The target is the nitrous oxide reductase accessory protein NosL from Rummeliibacillus, possibly a single domain of it.

Target sequence: MPENTDCAFCNMVVYQQNVPLGVFSAQAIKKTGKVVYYDDISCLLYDEVKNRETNKKYVRDYKTLNWVQAEKATYVKTSLTSPMDDGYIYFAKEVEAKNYIAKHLGTKIVPFQAVQKESVQKYQ

Starting nanobody, numbered sequentially along the chain: QVKLEESGGGLVQAGGSLRLSCAASGRLSSNVNSGWFRQTPGKERELVAAISYSGSSTHYADSVKGRFTISRDNAKSTVYLQMNSLKPEDTAVYYCAADDRDEFGFYWGPGTQVTVSS

Predicted complex (target, then binder):
């Protein structure tokens, strides 16, 4: 991810993975081939609703900070203050998401389809 | 359970200095990224500075480079923000954050107000 990258939806700074708010970042590849970045998955999904498009998209694995396909990630709903305040974090491996929720009361695994549905409803 | 607590905020004249401290009560691993964020009413929290556990990697917002210095003392489980040459634009609530990659813990402090008068 380039330095000084702005979110393609809200135009706020997108932080590198080694900054605390960087863990929430997301990436999409537009049909033009352009790579764009977002504060979190919610910002990315808002942009897809706004532009009526579906792109290849990636989120940060919470354990490793590596990019993982957004549709293959396991999502955990948390009370964390994320950039769009939806509190989602992402895991490449379900076992690591289960380890997380065992340590953090009030958190739960949600399917990606629920994240998508919430984002569509909330944007409108 | 880890708790973060900021201290050192307050009212200061423009051009002055403050030193913020963020103490952790509880165990953070040696694989933690820490930082200071700030927020004004009606805006999202923005990065001020970030530091790796070893202190070897630091990042600063462009607006504070050359004026602010982040540091840490791991023996005291404390992260510091030295703020020099303060400007009224630096007025905000300052939050410390810790992202512990080994324990899967992400923590915010409750925040400390910094007010810079002209």
């Amino acid at each position: 991810m380039p330095e000084n990258t702005d979110c393609a939806f809200c135009n706020m700074v997108v932080y590198q993975q080694n900054v605390p708010l960087g863990v929430f970042s997301a990436q999409a590849i537009k049909k033009t081939g352009k790579v764009v970045y977002y504060d979190d998955i919610s910002c990315l999904l808002y942009d897809e609703v706004k532009n009526r498009e579906t792109n290849k998209k990636y989120v940060r694995d919470y354990k490793t900070l590596n990019w993982v396909q957004a549709e293959k990630a396991t999502y955990v709903k948390t009370s964390l203050t994320s950039p769009m305040d939806d509190g989602y974090i992402y895991f490449a491996k379900e076992v690591e998401a289960k380890n997380y929720i065992a340590k953090h009361l009030g958190t739960k695994i949600v399917p990606f389809q629920a994240v998508q549905k919430e984002s569509v409803q909330k944007y409108q | 359970q880890v708790k973060l607590e900021e201290s050192g905020g307050g009212l200061v004249q423009a051009g002055g200095s403050l030193r913020l401290s963020c103490a952790a009560s509880g165990r953070l691993s040696s694989n933690v990224n820490s930082g200071w964020f700030r927020q004004t009413p009606g805006k999202e929290r923005e990065l001020v500075a970030a530091i790796s556990y070893s202190g070897s990697s630091t990042h600063y917002a462009d607006s504070v480079k050359g004026r602010f210095t982040i540091s840490r003392d791991n023996a005291k489980s404390t992260v510091y923000l030295q703020m020099n040459s303060l400007k009224p634009e630096d007025t905000a609530v300052y939050y410390c954050a810790a992202d512990d990659r080994d324990e899967f813990g992400f923590y915010w402090g409750p925040g400390t107000q910094v007010t810079v008068s002209s």

The structures and binding effects described here, however plausible, were computed rather than measured.

## Mutant 1: Asn33 to Asp, Ser34 to Thr

Both changes fell in the binder's CDR1, where Asn33 lay against the target's Asn18 and Ser34 only grazed its Pro20. With the pair in place, binding dropped, per the model. The mutant could not be placed reliably on the target. Either the new charge or the branched side chain might have been responsible, and the starting design remained the template.

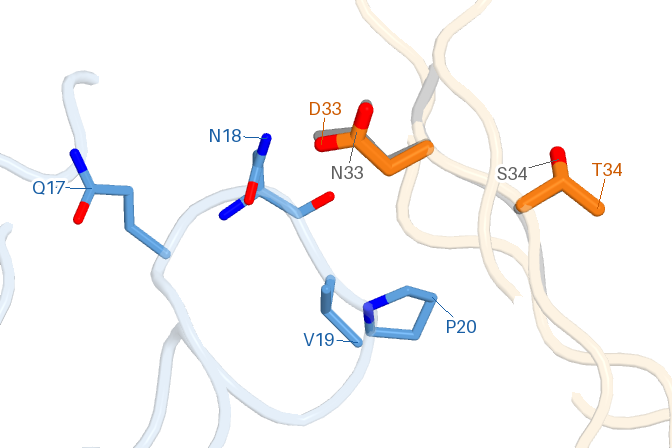
Asn33 to Asp and Ser34 to Thr near target Asn18 and Pro20, with old side chains gray, new ones orange and target residues blue. Throughout, dashed lines are the polar contacts of just the one model drawn; the description keeps to bonds found in a majority of the models.

## Mutant 2: Arg101 to Leu

Arg101, in CDR3, hydrogen-bonded to the backbone of target Tyr62 and rested against that residue and Leu65. The leucine variant's affinity was estimated to be lower than the template's. No dependable binding mode emerged. Leucine's side chain cannot donate a hydrogen bond, and in this setting its nonpolar contact may not have made up the loss.

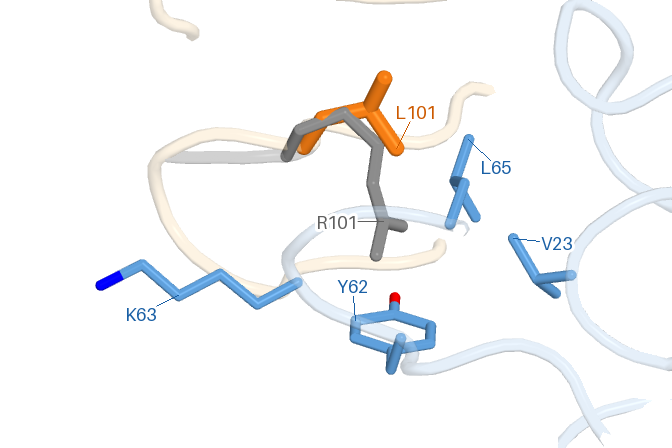
Arg101 to Leu beside target Tyr62, Lys63 and Leu65.

## Mutant 3: Asn33 to Tyr, Phe104 to Trp

This mutant enlarged the binder's contact with target Asn18 and also CDR3's Phe104, which sat among target Tyr62, Lys63, Glu96 and Tyr100 and made a backbone hydrogen bond to His104. Predicted binding seemed weaker than for the template. The complex was too uncertain to read, though either larger ring could have crowded its site.

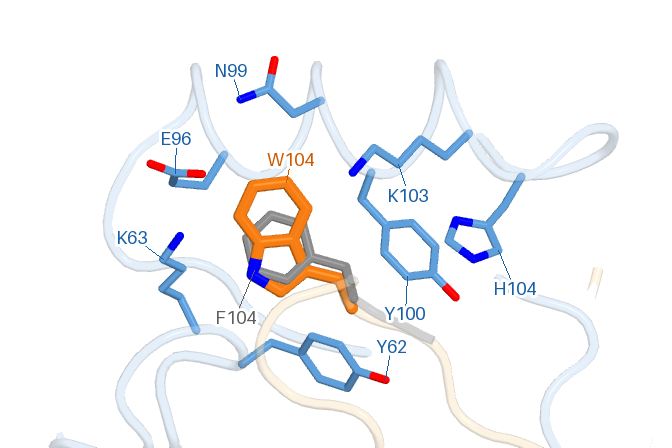
Phe104 to Trp among target Tyr62, Lys63, Glu96, Tyr100 and His104.

## Mutant 4: Asn33 to Gln, Phe104 to Asn

Here the amide next to target Asn18 was lengthened, and the ring between target Tyr62 and Tyr100 gave way to a small polar group. Where these changes were made, computed affinity slipped. No convincing complex formed. Losing the aromatic surface was a plausible cause, but Gln33 could have contributed.

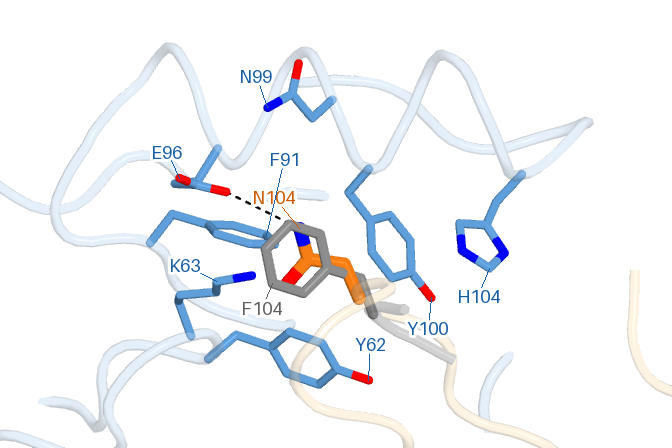
Phe104 to Asn among target Tyr62, Lys63, Phe91 and Tyr100.

## Mutant 5: Gly35 to Ala

Gly35, in CDR1, made only glancing contact with target Pro20. When alanine was tried, modelled binding rose sharply, and this mutant became the template.

The new methyl group sat against Pro20. The binder's Phe37 left that proline and picked up target Tyr15, while Arg101 added a hydrogen bond to the backbone of target Lys63. The methyl probably filled a small gap beside the nonpolar proline ring, and alanine's lower flexibility may also have steadied the binder.

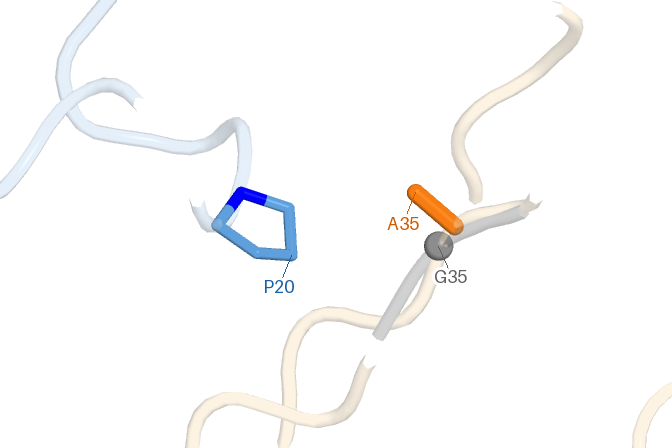
Gly35 to Ala next to target Pro20.

## Mutant 6: Asp99 to Asn, Arg101 to Leu

In CDR3, Asp99 lay against target Pro20, while Arg101 touched target Leu65 and bonded to the backbone of Tyr62 and Lys63. The double variant's affinity was estimated to be higher than the template's, and both changes were carried forward.

Asn99 kept Pro20 and now contacted and hydrogen-bonded to Tyr62, while Leu101 stayed on Leu65. Elsewhere, the binder's Ser57 bonded to target Asn18, Asp102 formed a salt bridge with target Lys63, and Ala50 met target Val19. The binder's Glu44 no longer sat near the like-charged target Asp39, though Arg45 lost target Thr81 and Leu47 lost its backbone bond to target Tyr15.

Leu101 had fared poorly alone, so context mattered. Perhaps Asn99 took over arginine's hold on Tyr62, but Ala35 was also present this time.

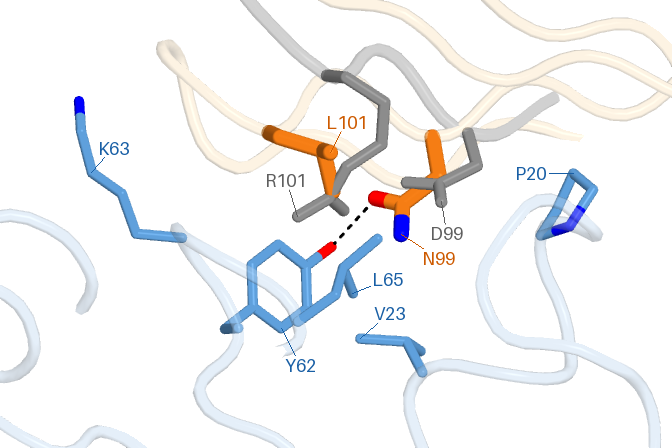
Asp99 to Asn and Arg101 to Leu near target Pro20, Tyr62, Lys63 and Leu65.

## Mutant 7: Asn99 to Ala, Phe106 to Asp

Asn99 spanned target Pro20 and Tyr62, and Phe106, later in CDR3, covered target Pro20, Leu21 and Leu80. With alanine and aspartate there, predicted binding seemed far weaker than for the template. The model settled on no clear arrangement. Removing a hydrogen-bonding amide and putting a carboxylate on a nonpolar patch could each have been costly.

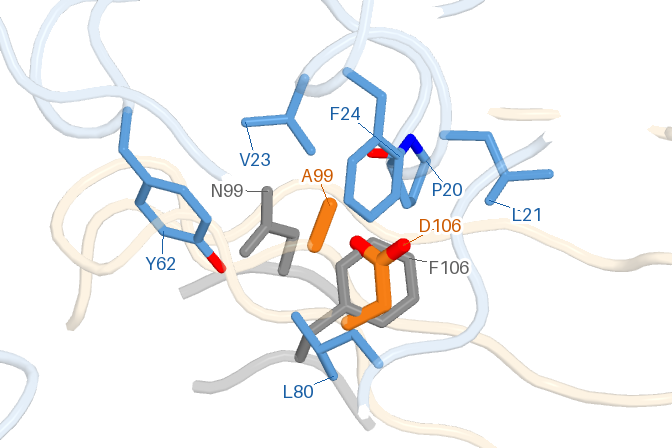
Asn99 to Ala and Phe106 to Asp, overlaid on the template's pose, with target Pro20, Leu21, Tyr62 and Leu80.

## Mutant 8: Asn33 to Ser, Asp100 to Asn

The binder's Asn33 still adjoined target Asn18, and its Asp100, in CDR3, just brushed target Tyr62. Where serine and asparagine replaced them, computed affinity fell steeply. The binder's position became uncertain, and such modest contacts did little to explain so large a loss.

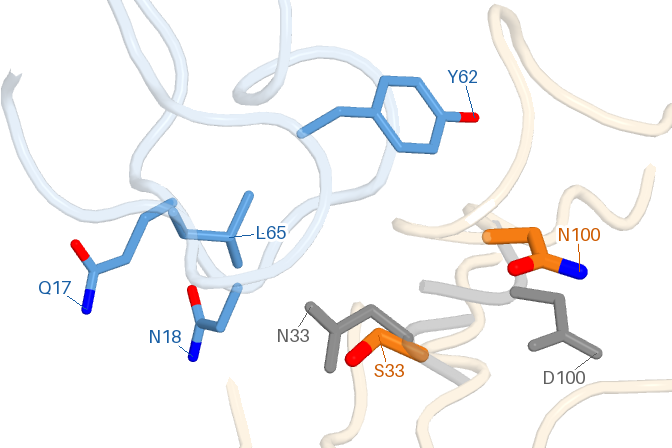
Asn33 to Ser and Asp100 to Asn, overlaid on the template's pose, near target Asn18 and Tyr62.

## Mutant 9: Asn99 to Phe

The binder's Asn99, wedged by target Pro20 and bonded to Tyr62, was changed alone. Phenylalanine was tried, and binding dropped heavily in the model. There was no trustworthy complex to inspect, but the result suggested that this position suited a compact polar group better than a bulky nonpolar ring.

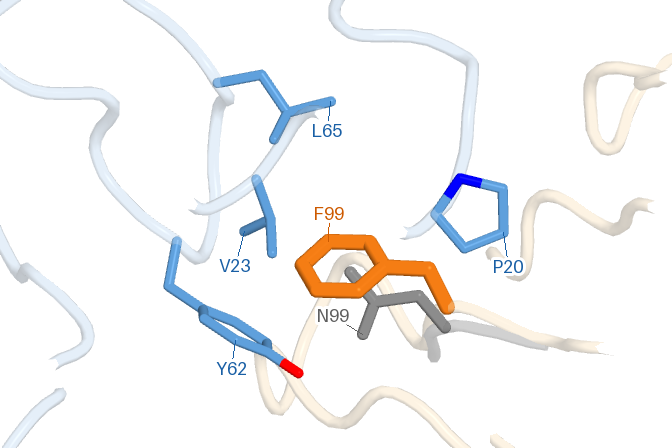
Asn99 to Phe, overlaid on the template's pose, with target Pro20, Val23, Tyr62 and Leu65.

## Mutant 10: Asn33 to Phe, Asn99 to Leu

Hydrophobic side chains replaced the binder's amides at target Asn18 and at Pro20 and Tyr62. This variant's affinity was estimated to be far below the template's. Its placement was unresolved. Leucine is near asparagine in size but could not supply the side-chain hydrogen bond, although Phe33 prevented a clean attribution.

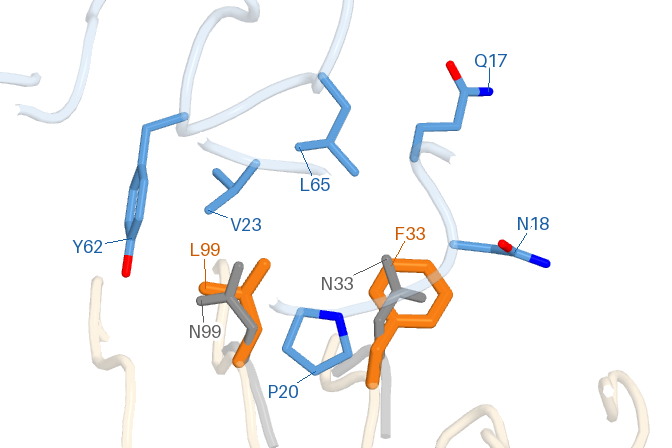
Asn33 to Phe and Asn99 to Leu near target Asn18, Pro20 and Tyr62.

## Mutant 11: Ser57 to Gly, Asn99 to Arg

Ser57, in CDR2, hydrogen-bonded to target Asn18, as the binder's Asn99 did to target Tyr62. Modelled binding for the glycine and arginine pair seemed much weaker than for the template. No reliable complex resulted. Glycine lacked the hydroxyl, and arginine was perhaps too long for position 99; either could have mattered.

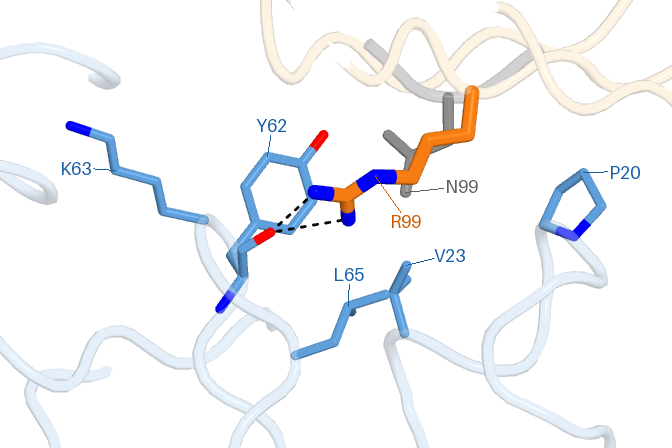
Asn99 to Arg among target Pro20, Tyr62, Lys63 and Leu65.

## Mutant 12: Phe104 to Leu, Gly105 to Gln

In this template, the binder's Phe104 was surrounded by target Tyr62, Lys63, Phe91, Glu96, Asn99 and Tyr100, with its backbone bonded to His104. Neighbouring Gly105 skimmed target Tyr62. Where both changes were made, predicted affinity fell a long way. The docking was ambiguous. Leucine may have underfilled the aromatic pocket, or the loop may have needed glycine's backbone freedom.

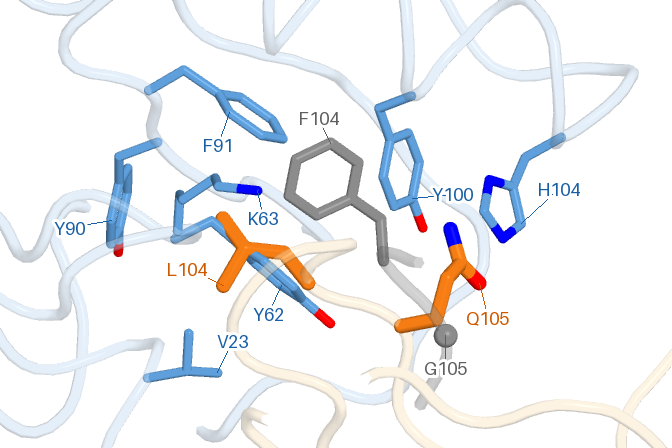
Phe104 to Leu and Gly105 to Gln, overlaid on the template's pose, with target Tyr62, Lys63, Phe91 and Tyr100.

## Mutant 13: Asn31 to Tyr

Asn31, in CDR1, scarcely reached target Lys63. With tyrosine tried here, binding dropped markedly, per the model. The mutant found no well-defined position. The slight original contact did not explain this, though an altered CDR1 shape was conceivable.

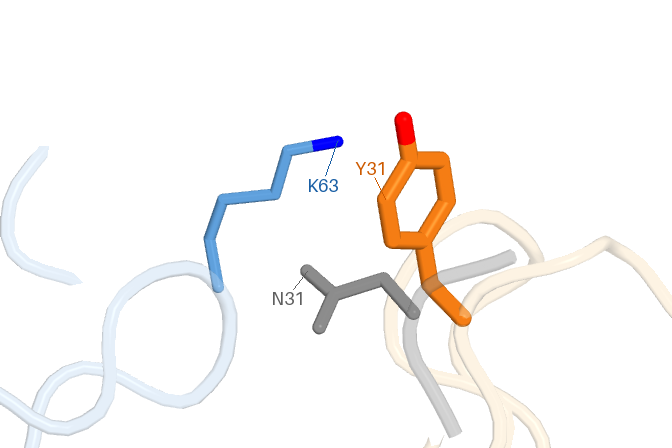
Asn31 to Tyr near target Lys63.

## Mutant 14: Asn33 to Asp

The binder's Asn33, against target Asn18, was now changed by itself. The aspartate variant's affinity was estimated to be much lower than the template's. Again no credible complex appeared. Because the two side chains are similar in shape, the added charge or missing amide donor probably mattered. This change might also have been enough to account for mutant 1.

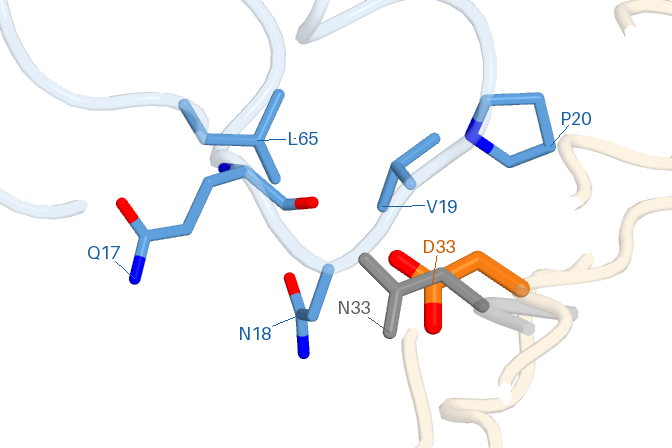
Asn33 to Asp beside target Gln17, Asn18 and Val19.

## Mutant 15: Ser34 to Thr, Phe106 to Leu

The binder's Ser34 lightly touched target Pro20, and its Phe106 lay over target Pro20, Leu21 and Leu80. Predicted binding for the double variant seemed stronger than for the template, and both changes were kept.

Thr34 remained marginal to Pro20. Leu106 retained Pro20 and Leu80 and exchanged Leu21 for target Phe24. The binder's Leu101 gained contact with target Tyr62, and Gly105 made a backbone hydrogen bond to it. A smaller, still hydrophobic residue at 106 may have let CDR3 settle closer, though a contribution from Thr34 could not be excluded.

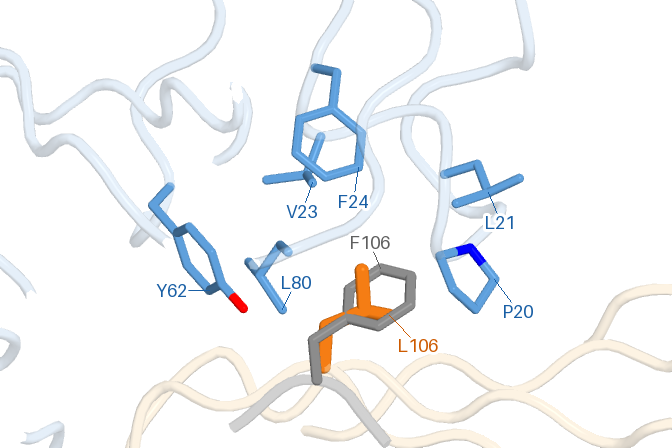
Phe106 to Leu among target Pro20, Leu21, Phe24 and Leu80.

## What the target wants

Mutant 15 was the best design, with a confidently modelled interface and predicted binding far above the start. It carried Ser34 to Thr, Gly35 to Ala, Asp99 to Asn, Arg101 to Leu and Phe106 to Leu.

Final sequence: QVKLEESGGGLVQAGGSLRLSCAASGRLSSNVNTAWFRQTPGKERELVAAISYSGSSTHYADSVKGRFTISRDNAKSTVYLQMNSLKPEDTAVYYCAANDLDEFGLYWGPGTQVTVSS

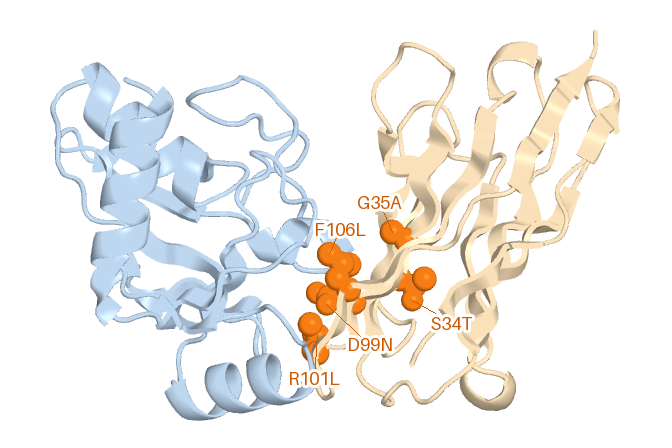
The final complex, with the target pale blue, the binder pale orange and side chains that differ from the start as orange spheres.

The predictions favored nonpolar cover around target Pro20, Leu21, Phe24 and Leu80, supplied by the binder's Ala35, Ala97, Leu106 and framework Phe37 and Trp108. Ala35 was the only gain traced to a single change. At target Tyr62, they favored a compact hydrogen-bonding Asn99, with Leu101 alongside and Gly105 offering its backbone. The binder's Phe104 suited the pocket lined by target Tyr62, Phe91 and Tyr100, although its replacements were never tested alone. Neutral polar Asn33 and Ser57 met target Asn18, while acidic Asp102 and Glu103 paired with target Lys63 and Lys103.

The clearest things to avoid, by these predictions, were aspartate at binder position 33, phenylalanine at 99, tyrosine at 31, and Leu101 without its accompanying changes. Paired changes also argued, less firmly, against a charge at 106 and against replacing Phe104.